The target is a sigma 54 modulation protein / S30EA ribosomal protein from Gimesia, or possibly one domain of it: MKITIIDQSQLLGQQLIQLCKRYLHDVLAPHFQPMMLSMELNVKALKDPQGELKKVYRVQIDHGDGQIVFHQKGENIDMCLAKIAETAQREISRERARSIARVKCLY

The starting binder is a nanobody of 114 residues: QVQLVESGGGLVQAEGSLRLSCLVSGDTFSYSPMGWYRQAPGKQREFVARIFFSGSTTYADSVRGRFTISKDNSKKTLYLQMGSLQPEDTAVYYCRLASIFGYWGQGTQVTVSS

Modelled complex:
Amino acid sequence: MKITIIDQSQLLGQQLIQLCKRYLHDVLAPHFQPMMLSMELNVKALKDPQGELKKVYRVQIDHGDGQIVFHQKGENIDMCLAKIAETAQREISRERARSIARVKCLY
Amino acid sequence: QVQLVESGGGLVQAEGSLRLSCLVSGDTFSYSPMGWYRQAPGKQREFVARIFFSGSTTYADSVRGRFTISKDNSKKTLYLQMGSLQPEDTAVYYCRLASIFGYWGQGTQVTVSS
């Protein structure tokens, strides 16, 4: 499983990027093999309606049959990563269930 | 500062049951994913079970249906209920709190006799 983090505005920095990759691999790898091919996390700044800058993480997961894309926002990196991992686990489990249903309908 | 202390390991006969506990000190318990890993002699540490902050759970295929992970937020305690134990389940079991820094307990020995 390949994990890429894009941080063009340097909101995280290289040390934190490596910790995030390790975390995501540790938490997600047991669920995704062999189904998940790669995961991309793109972090950007977003201005909320109050004018405050917030971090938004765009998550893209490529699997054999397509892509899953979702967003997570928040300031606490540890909480954001926990929510990203939980959402990824849930979405991949749903894709696995759909794959099993298609097999029941014949090849 | 986070510390994890496992307990509840021991010797049990095949088909028996054990309940492992992991007491967590610190404030990250309620939102971090937590899990159990195990390491048999001469093998790599392997994933057993995980619980997410919402209560969603995942299991290794080898333990699915036999083990149940749970947590008690008020006691800051993670549990692993192990049933239908087999000699292949013999290992040191480790509690893990999955944050970007990562925390492990010291481990508790589980030995399943035939």
């Amino acid at each position: 499983m390949k994990i890429t983090i894009i941080d063009q505005s340097q909101l995280l920095g290289q040390q934190l990027i490596q910790l995030c990759k390790r975390y995501l691999h540790d938490v997600l790898a047991p669920h995704f093999q062999p189904m998940m091919l790669s995961m991309e996390l793109n972090v950007k700044a977003l201005k909320d309606p109050q004018g405050e800058l917030k971090k938004v993480y765009r998550v893209q997961i490529d699997h054999g049959d397509g892509q899953i894309v979702f967003h997570q926002k928040g300031e606490n990196i540890d909480m954001c990563l926990a929510k990203i991992a939980e959402t990824a686990q849930r979405e991949i489990s749903r894709e696995r269930a759909r794959s099993i249903a298609r097999v029941k309908c014949l090849y | 500062q986070v510390q994890l202390v496992e307990s509840g390991g021991g010797l049990v006969q095949a088909e028996g049951s054990l309940r492992l506990s992991c007491l967590v000190s610190g404030d990250t318990f309620s939102y971090s994913p937590m899990g159990w890993y195990r390491q048999a002699p001469g093998k790599q540490r392997e994933f057993v079970a995980r619980i997410f902050f919402s209560g969603s759970t995942t299991y290794a295929d080898s333990v699915r249906g036999r083990f149940t992970i749970s947590k008690d937020n008020s006691k800051k305690t993670l549990y692993l209920q192990m049933g239908s134990l087999q000699p292949e389940d013999t290992a040191v079991y480790y509690c893990r709190l999955a944050s970007i820094f990562g925390y492990w307990g010291q481990g508790t020995q589980v030995t399943v006799s035939s």

The site is a largely helical surface built from two stretches of the target. One contributes Tyr23, Asp26, Val27, Pro30 and His31, and the other runs from Asp78 to Gln89, mixing small hydrophobic residues with polar and charged ones. Numbering is sequential along each chain and follows no antibody scheme.

The nanobody starts with all three of its binding loops, the CDRs, on this surface. From CDR1, Tyr31 rests against the target's Asp78 and Met79, and Pro33 against Ala82. CDR2 spans both stretches through Arg50, Phe52 and their neighbours, while CDR3 reaches the target's Tyr23, Asp26 and Asp78. Every structure and outcome here is computed, with nothing measured in the lab. Each design makes one substitution in the best sequence so far, which we call the incumbent.

The first design changes isoleucine 100 to threonine in CDR3, and it should bind far less tightly than the incumbent, according to the prediction. Ile100 makes a backbone hydrogen bond to the target's Asp78, whereas the threonine variant cannot be placed reliably on the target. Threonine offers the same backbone groups, so the loss probably comes from swapping a hydrophobic side chain for a smaller, more polar one.

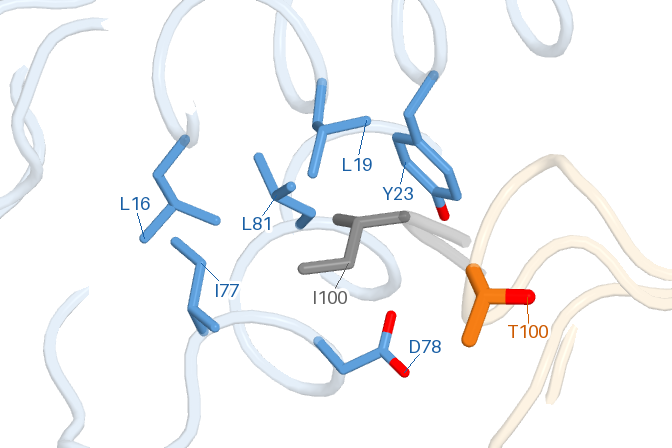
Isoleucine 100 (gray) to threonine (orange), laid onto the earlier pose, with target residues including Leu16, Leu19, Ile77 and Asp78 in blue. In every panel, a dashed line is a polar contact in that particular model; the text follows the consensus of the predictions, so the two can differ.

Next comes phenylalanine 52 to leucine in CDR2, and modelled binding drops sharply. Phe52 lies against the target's Val27, Ala85, Glu86 and Gln89, bridging both halves of the site. With leucine, no dependable arrangement of the complex emerges. Hydrophobic character alone seems insufficient here, and the broad, flat ring may be what fits.

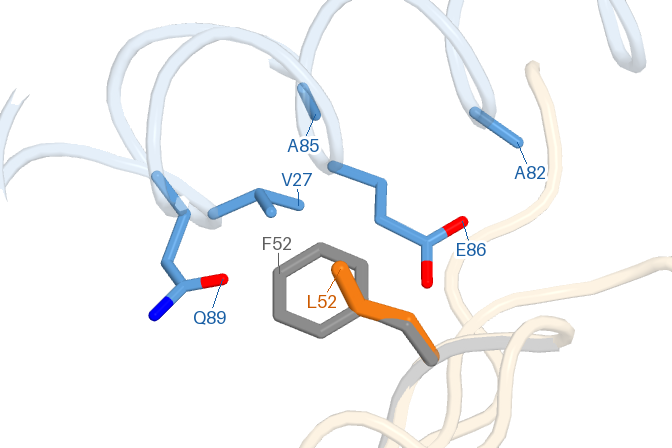
Phenylalanine 52 to leucine, overlaid on the earlier pose beside the target's Val27, Ala85, Glu86 and Gln89.

In terms of predicted binding, the serine 99 to valine design is badly impaired. Ser99, in CDR3, only grazes the target's Tyr23 and Asp78, and the variant's position is uncertain, so the contacts do not explain the size of the loss. Valine's branched side chain might crowd the loop, or the serine hydroxyl might matter more than it appears to.

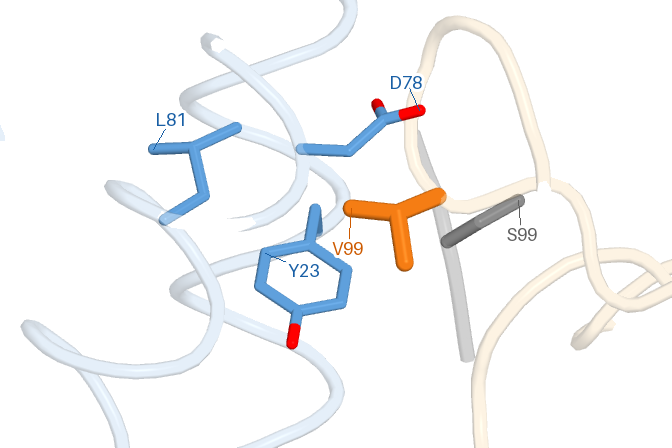
Serine 99 to valine, with the target's Tyr23, Asp78 and Leu81.

Predicted affinity for the serine 99 to alanine design goes down. Serine's light touch on the target's Tyr23 and Asp78 again gives way to a complex too uncertain to read. Alanine removes the hydroxyl without adding bulk, so crowding cannot be the whole story, and a small polar group may be useful next to the aspartate.

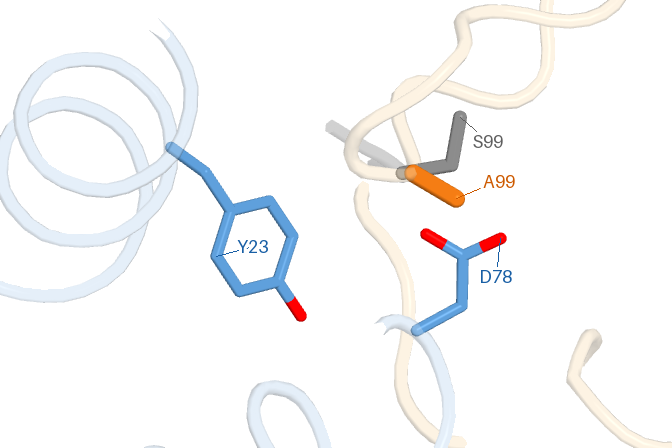
Serine 99 to alanine, beside the target's Tyr23 and Asp78.

Think of phenylalanine 52 to threonine as a predicted downgrade to binding. Threonine is probably too short to reach from the target's Val27 across to Glu86 and Gln89 as the ring does, though no trustworthy structure shows where it sits. The penalty is milder than with leucine, so the results do not simply follow size or hydrophobicity.

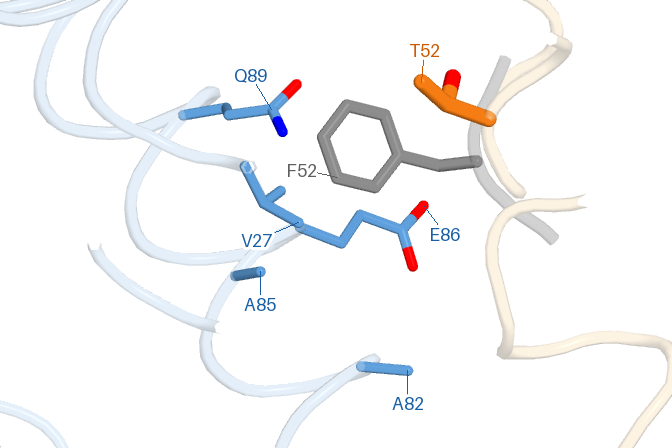
Phenylalanine 52 to threonine, among the target's Val27, Ala82, Ala85, Glu86 and Gln89.

Changing isoleucine 100 to proline is expected to leave the nanobody much less able to bind. The incumbent uses its backbone here to hydrogen bond with the target's Asp78, and the variant has no well-defined placement. Proline lacks an amide hydrogen and restricts backbone angles, so it could disturb that bond as well as removing isoleucine's reach.

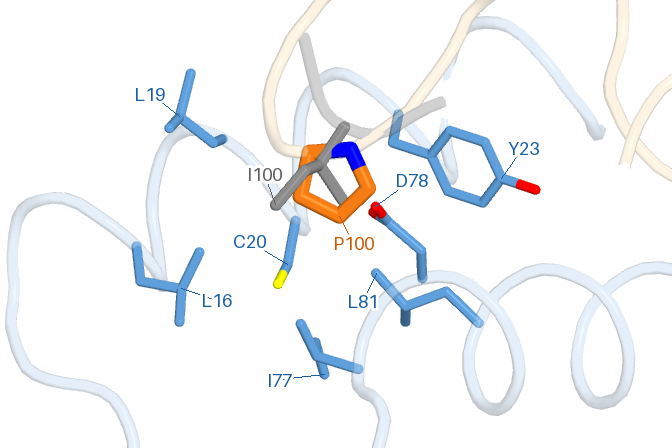
Isoleucine 100 to proline, near the target's Leu16, Leu19, Ile77 and Asp78.

The isoleucine 100 to leucine design should, by the computation, bind less tightly than the incumbent. Its docking is unresolved, so we cannot tell whether the backbone bond to the target's Asp78 survives. Leucine keeps isoleucine's size and hydrophobicity but branches at a different carbon. It costs less than threonine or proline, which suggests that hydrophobic bulk helps and that exact shape counts too.

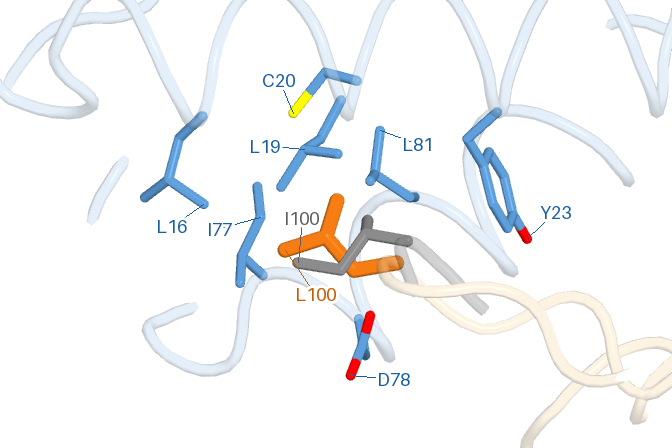
Isoleucine 100 to leucine, with the target's Leu16, Leu19, Tyr23, Ile77 and Leu81.

With threonine 58 to asparagine in CDR2, modelled binding holds about steady. Thr58 hydrogen bonds to the target's His31 and nestles against His31 and Gln89. Asparagine keeps the hydrogen bond but gives up the packing, and the binder's Arg50 loses its own bond to His31. Those losses appear cheap, but with no clear gain the incumbent stays.

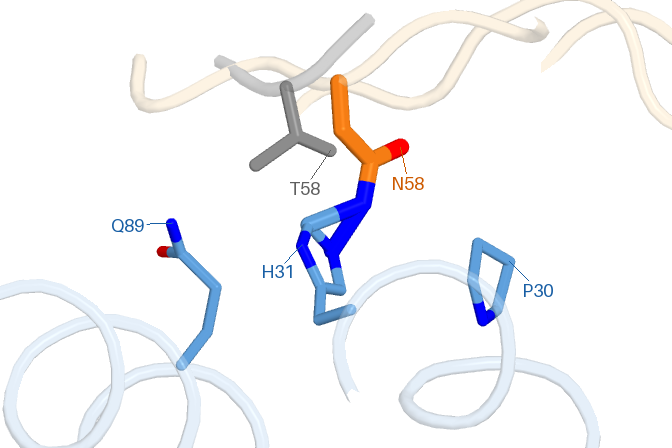
Threonine 58 to asparagine, beside the target's Pro30, His31 and Gln89.

The serine 99 to tryptophan design is severely impaired in its computed binding. The largest side chain replaces one that merely brushes the target's Tyr23 and Asp78, and the nanobody no longer settles into a credible position. Tryptophan and valine both fare worse than alanine, as we would expect if there is little spare room here.

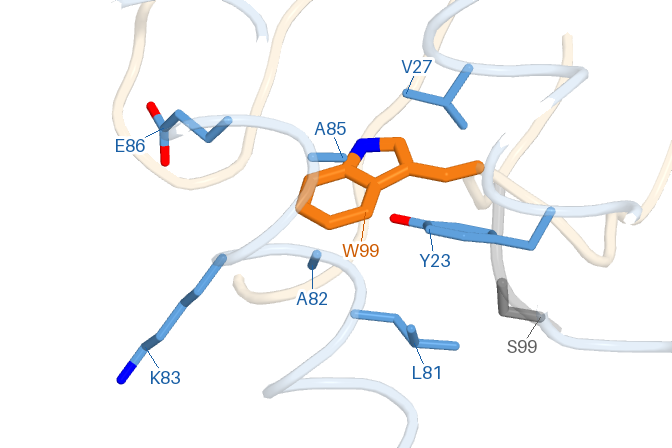
Serine 99 to tryptophan, superimposed on the earlier pose near the target's Tyr23, Val27, Leu81 and Ala82.

Predicted affinity falls on changing phenylalanine 52 to arginine. A positive charge might in principle pair with the target's Glu86, but the variant yields no reliable structure to support that. The ring also covers the target's nonpolar Val27 and Ala85, which a flexible, charged side chain probably suits less well. Phe52 stays.

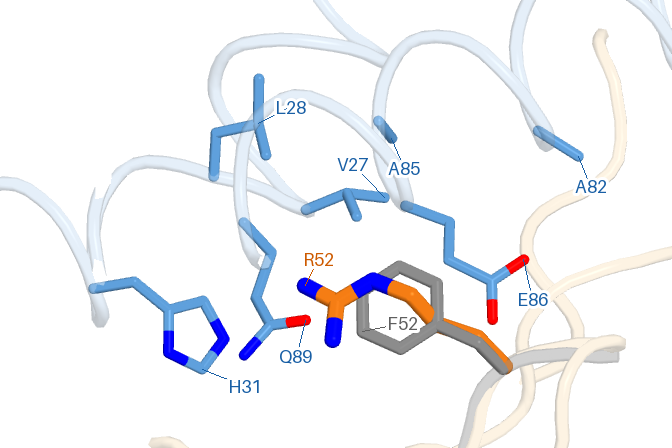
Phenylalanine 52 to arginine, laid onto the earlier pose with the target's Val27, His31, Ala85, Glu86 and Gln89.

Think of threonine 58 to tyrosine as an upgrade to predicted binding. Tyrosine gives up threonine's hydrogen bond to the target's His31 while still lying against His31 and Gln89. An aromatic ring offers those side chains a broader surface, which plausibly outweighs the lost bond. This design becomes the incumbent, and Tyr58 is carried forward.

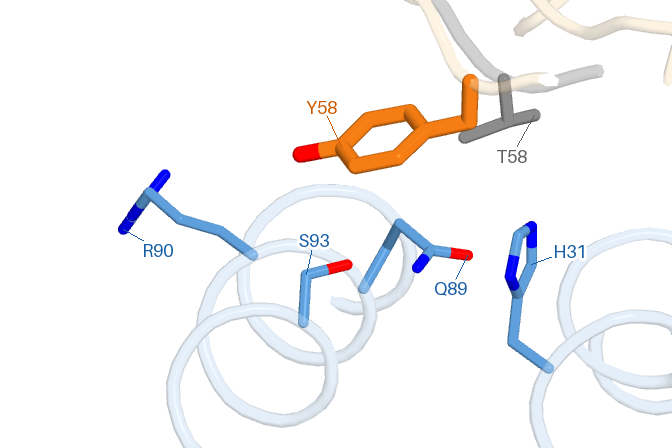
Threonine 58 to tyrosine, with the target's His31, Gln89, Arg90 and Ser93.

Changing tyrosine 58 to leucine is predicted to leave the nanobody less able to bind than the new incumbent. Leucine still meets the target's His31 but loses the contact with Gln89. The advantage of tyrosine therefore seems to lie in a long, flat side chain that can touch both stretches of the site, and Tyr58 is kept.

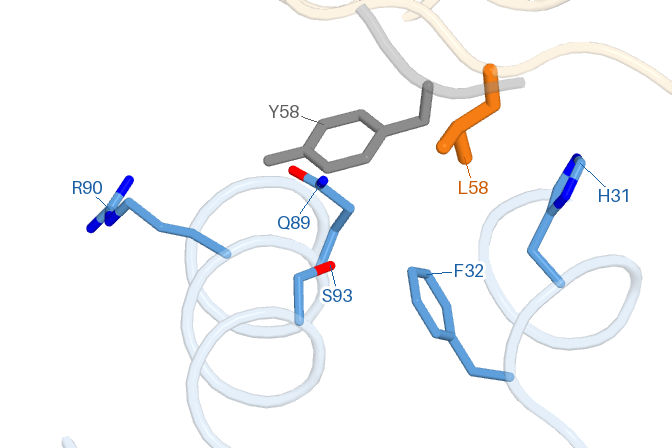
Tyrosine 58 to leucine, near the target's His31, Phe32, Gln89 and Ser93.

The phenylalanine 53 to alanine design should bind more tightly than the incumbent, going by the prediction. This CDR2 residue leans on the target's Lys83 in the starting complex, but in the incumbent it only skims Glu86, and alanine does the same. The contacts do not explain the gain, although shedding a bulky, little-used ring may let the loop sit more comfortably. Ala53 joins Tyr58 in the incumbent.

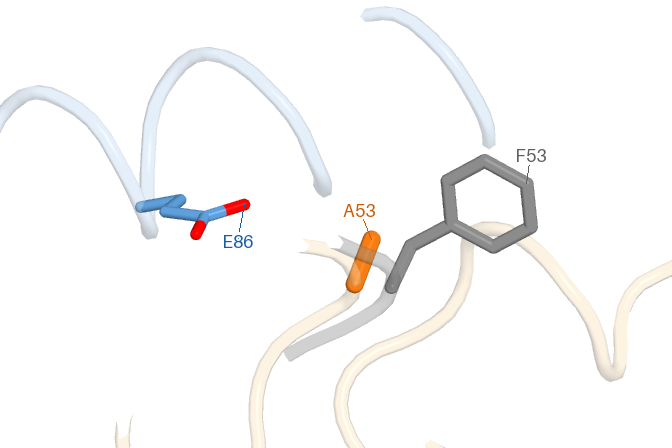
Phenylalanine 53 to alanine, beside the target's Glu86.

Next is arginine 50 to isoleucine in CDR2, and computed binding stays roughly level. Arg50 hydrogen bonds to the backbone of the target's Asp26 and Val27 and presses against Val27, while isoleucine makes only glancing contact with Val27 and His31. Elsewhere, the binder's Phe47 gains packing against the target's His31, as does the binder's Ile100 against Ile77, and the binder's Pro33 loses contact with Val27. These shifts may cancel out. The incumbent keeps Arg50.

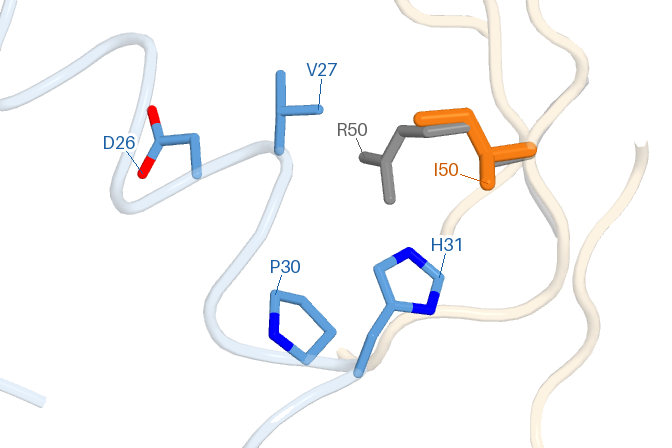
Arginine 50 to isoleucine, with the target's Asp26, Val27, Pro30 and His31.

As modelled, binding of the proline 33 to tyrosine design is heavily impaired. In the incumbent, this CDR1 proline tucks against the target's Val27 and Ala82, where the two stretches meet. With tyrosine there is no convincing placement of the nanobody, probably because a large ring cannot fit where the chains approach so closely.

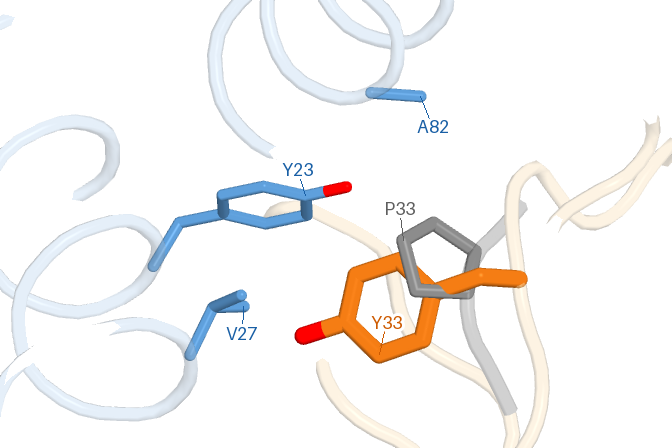
Proline 33 to tyrosine, near the target's Tyr23, Val27 and Ala82.

Predicted affinity for the proline 33 to leucine design goes down steeply. Leucine keeps the contact with the target's Val27 but loses Ala82. The effect spreads to CDR2, where Phe52 comes away from the target's Val27 and Ser54 loses its backbone hydrogen bond to Glu86. Compact, rigid proline appears to help its neighbours seat properly, and it stays.

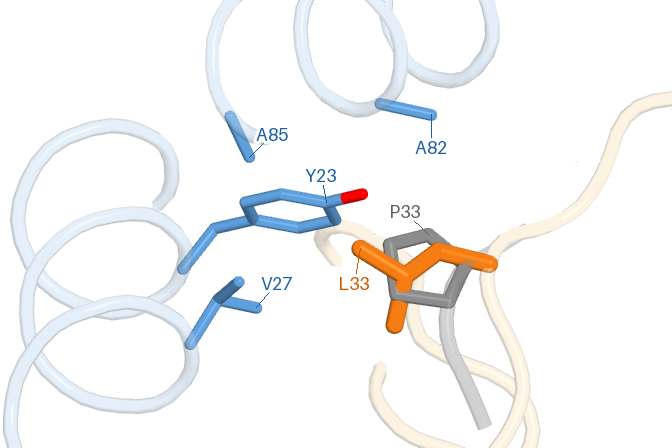
Proline 33 to leucine, with the target's Tyr23, Val27, Ala82 and Ala85.

Think of threonine 28 to isoleucine in CDR1 as a computed upgrade to binding. Thr28 has no consistent contact with the target, whereas isoleucine rests against Asp78, presumably along its carbon atoms. Farther away, the binder's Ser56 gains a hydrogen bond to the target's Gln89, its Tyr58 picks up the target's Phe32, and its Phe47 moves from the target's Pro30 to His31. The benefit may thus come partly from a small resettling of the whole interface. Ile28 is carried forward.

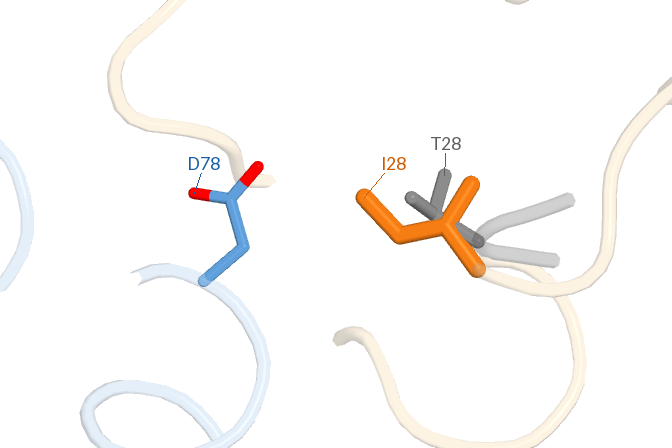
Threonine 28 to isoleucine, beside the target's Asp78.

That design is the best overall. It combines threonine 28 to isoleucine, phenylalanine 53 to alanine and threonine 58 to tyrosine, has a confidently modelled interface, and is predicted to bind far better than the starting nanobody.

Its sequence is: QVQLVESGGGLVQAEGSLRLSCLVSGDIFSYSPMGWYRQAPGKQREFVARIFASGSTYYADSVRGRFTISKDNSKKTLYLQMGSLQPEDTAVYYCRLASIFGYWGQGTQVTVSS

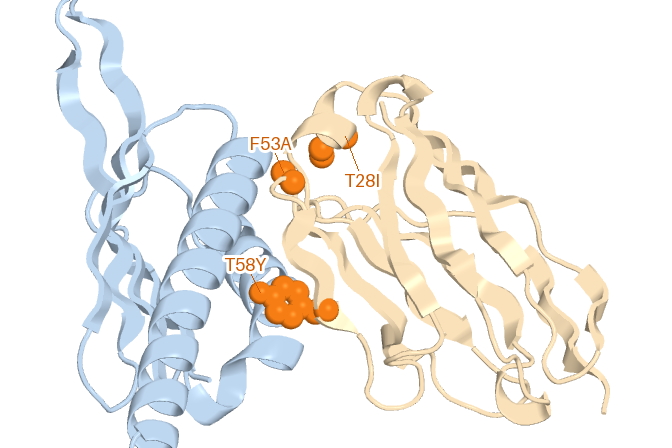
The whole final complex, with the target in pale blue, the binder in pale orange and the side chains that differ from the start as orange spheres.

Against this target, the predictions favor a binder that fits closely across both helical stretches. At the centre, they favor a compact proline at binder position 33 against the target's Val27 and Ala82, and a phenylalanine at 52 covering Val27, Ala85, Glu86 and Gln89. In CDR3 they prefer a small, polar serine at 99 and an isoleucine at 100. The final complex suggests why: Ser99 hydrogen bonds to the target's Asp78, while Ile100 holds that same residue through its backbone and sets its side chain against the target's Leu16, Leu19 and Ile77.

Around that centre, the predictions favor isoleucine at binder position 28, a small residue at 53 and tyrosine at 58. In the final complex, the binder's Ala53 and Ser54 hydrogen bond to the target's Glu86, and Tyr58 lies against the target's His31 and Phe32 while hydrogen bonding to Gln89 and Ser93. Binder position 50 looks more forgiving, since isoleucine does about as well as arginine despite lacking its hydrogen bonds. The changes to avoid, as far as these predictions go, are adding bulk at 33 or 99, removing the hydroxyl at 99, giving up the ring at 52 or 58, and reshaping the side chain at 100, even with a substitution as mild as leucine.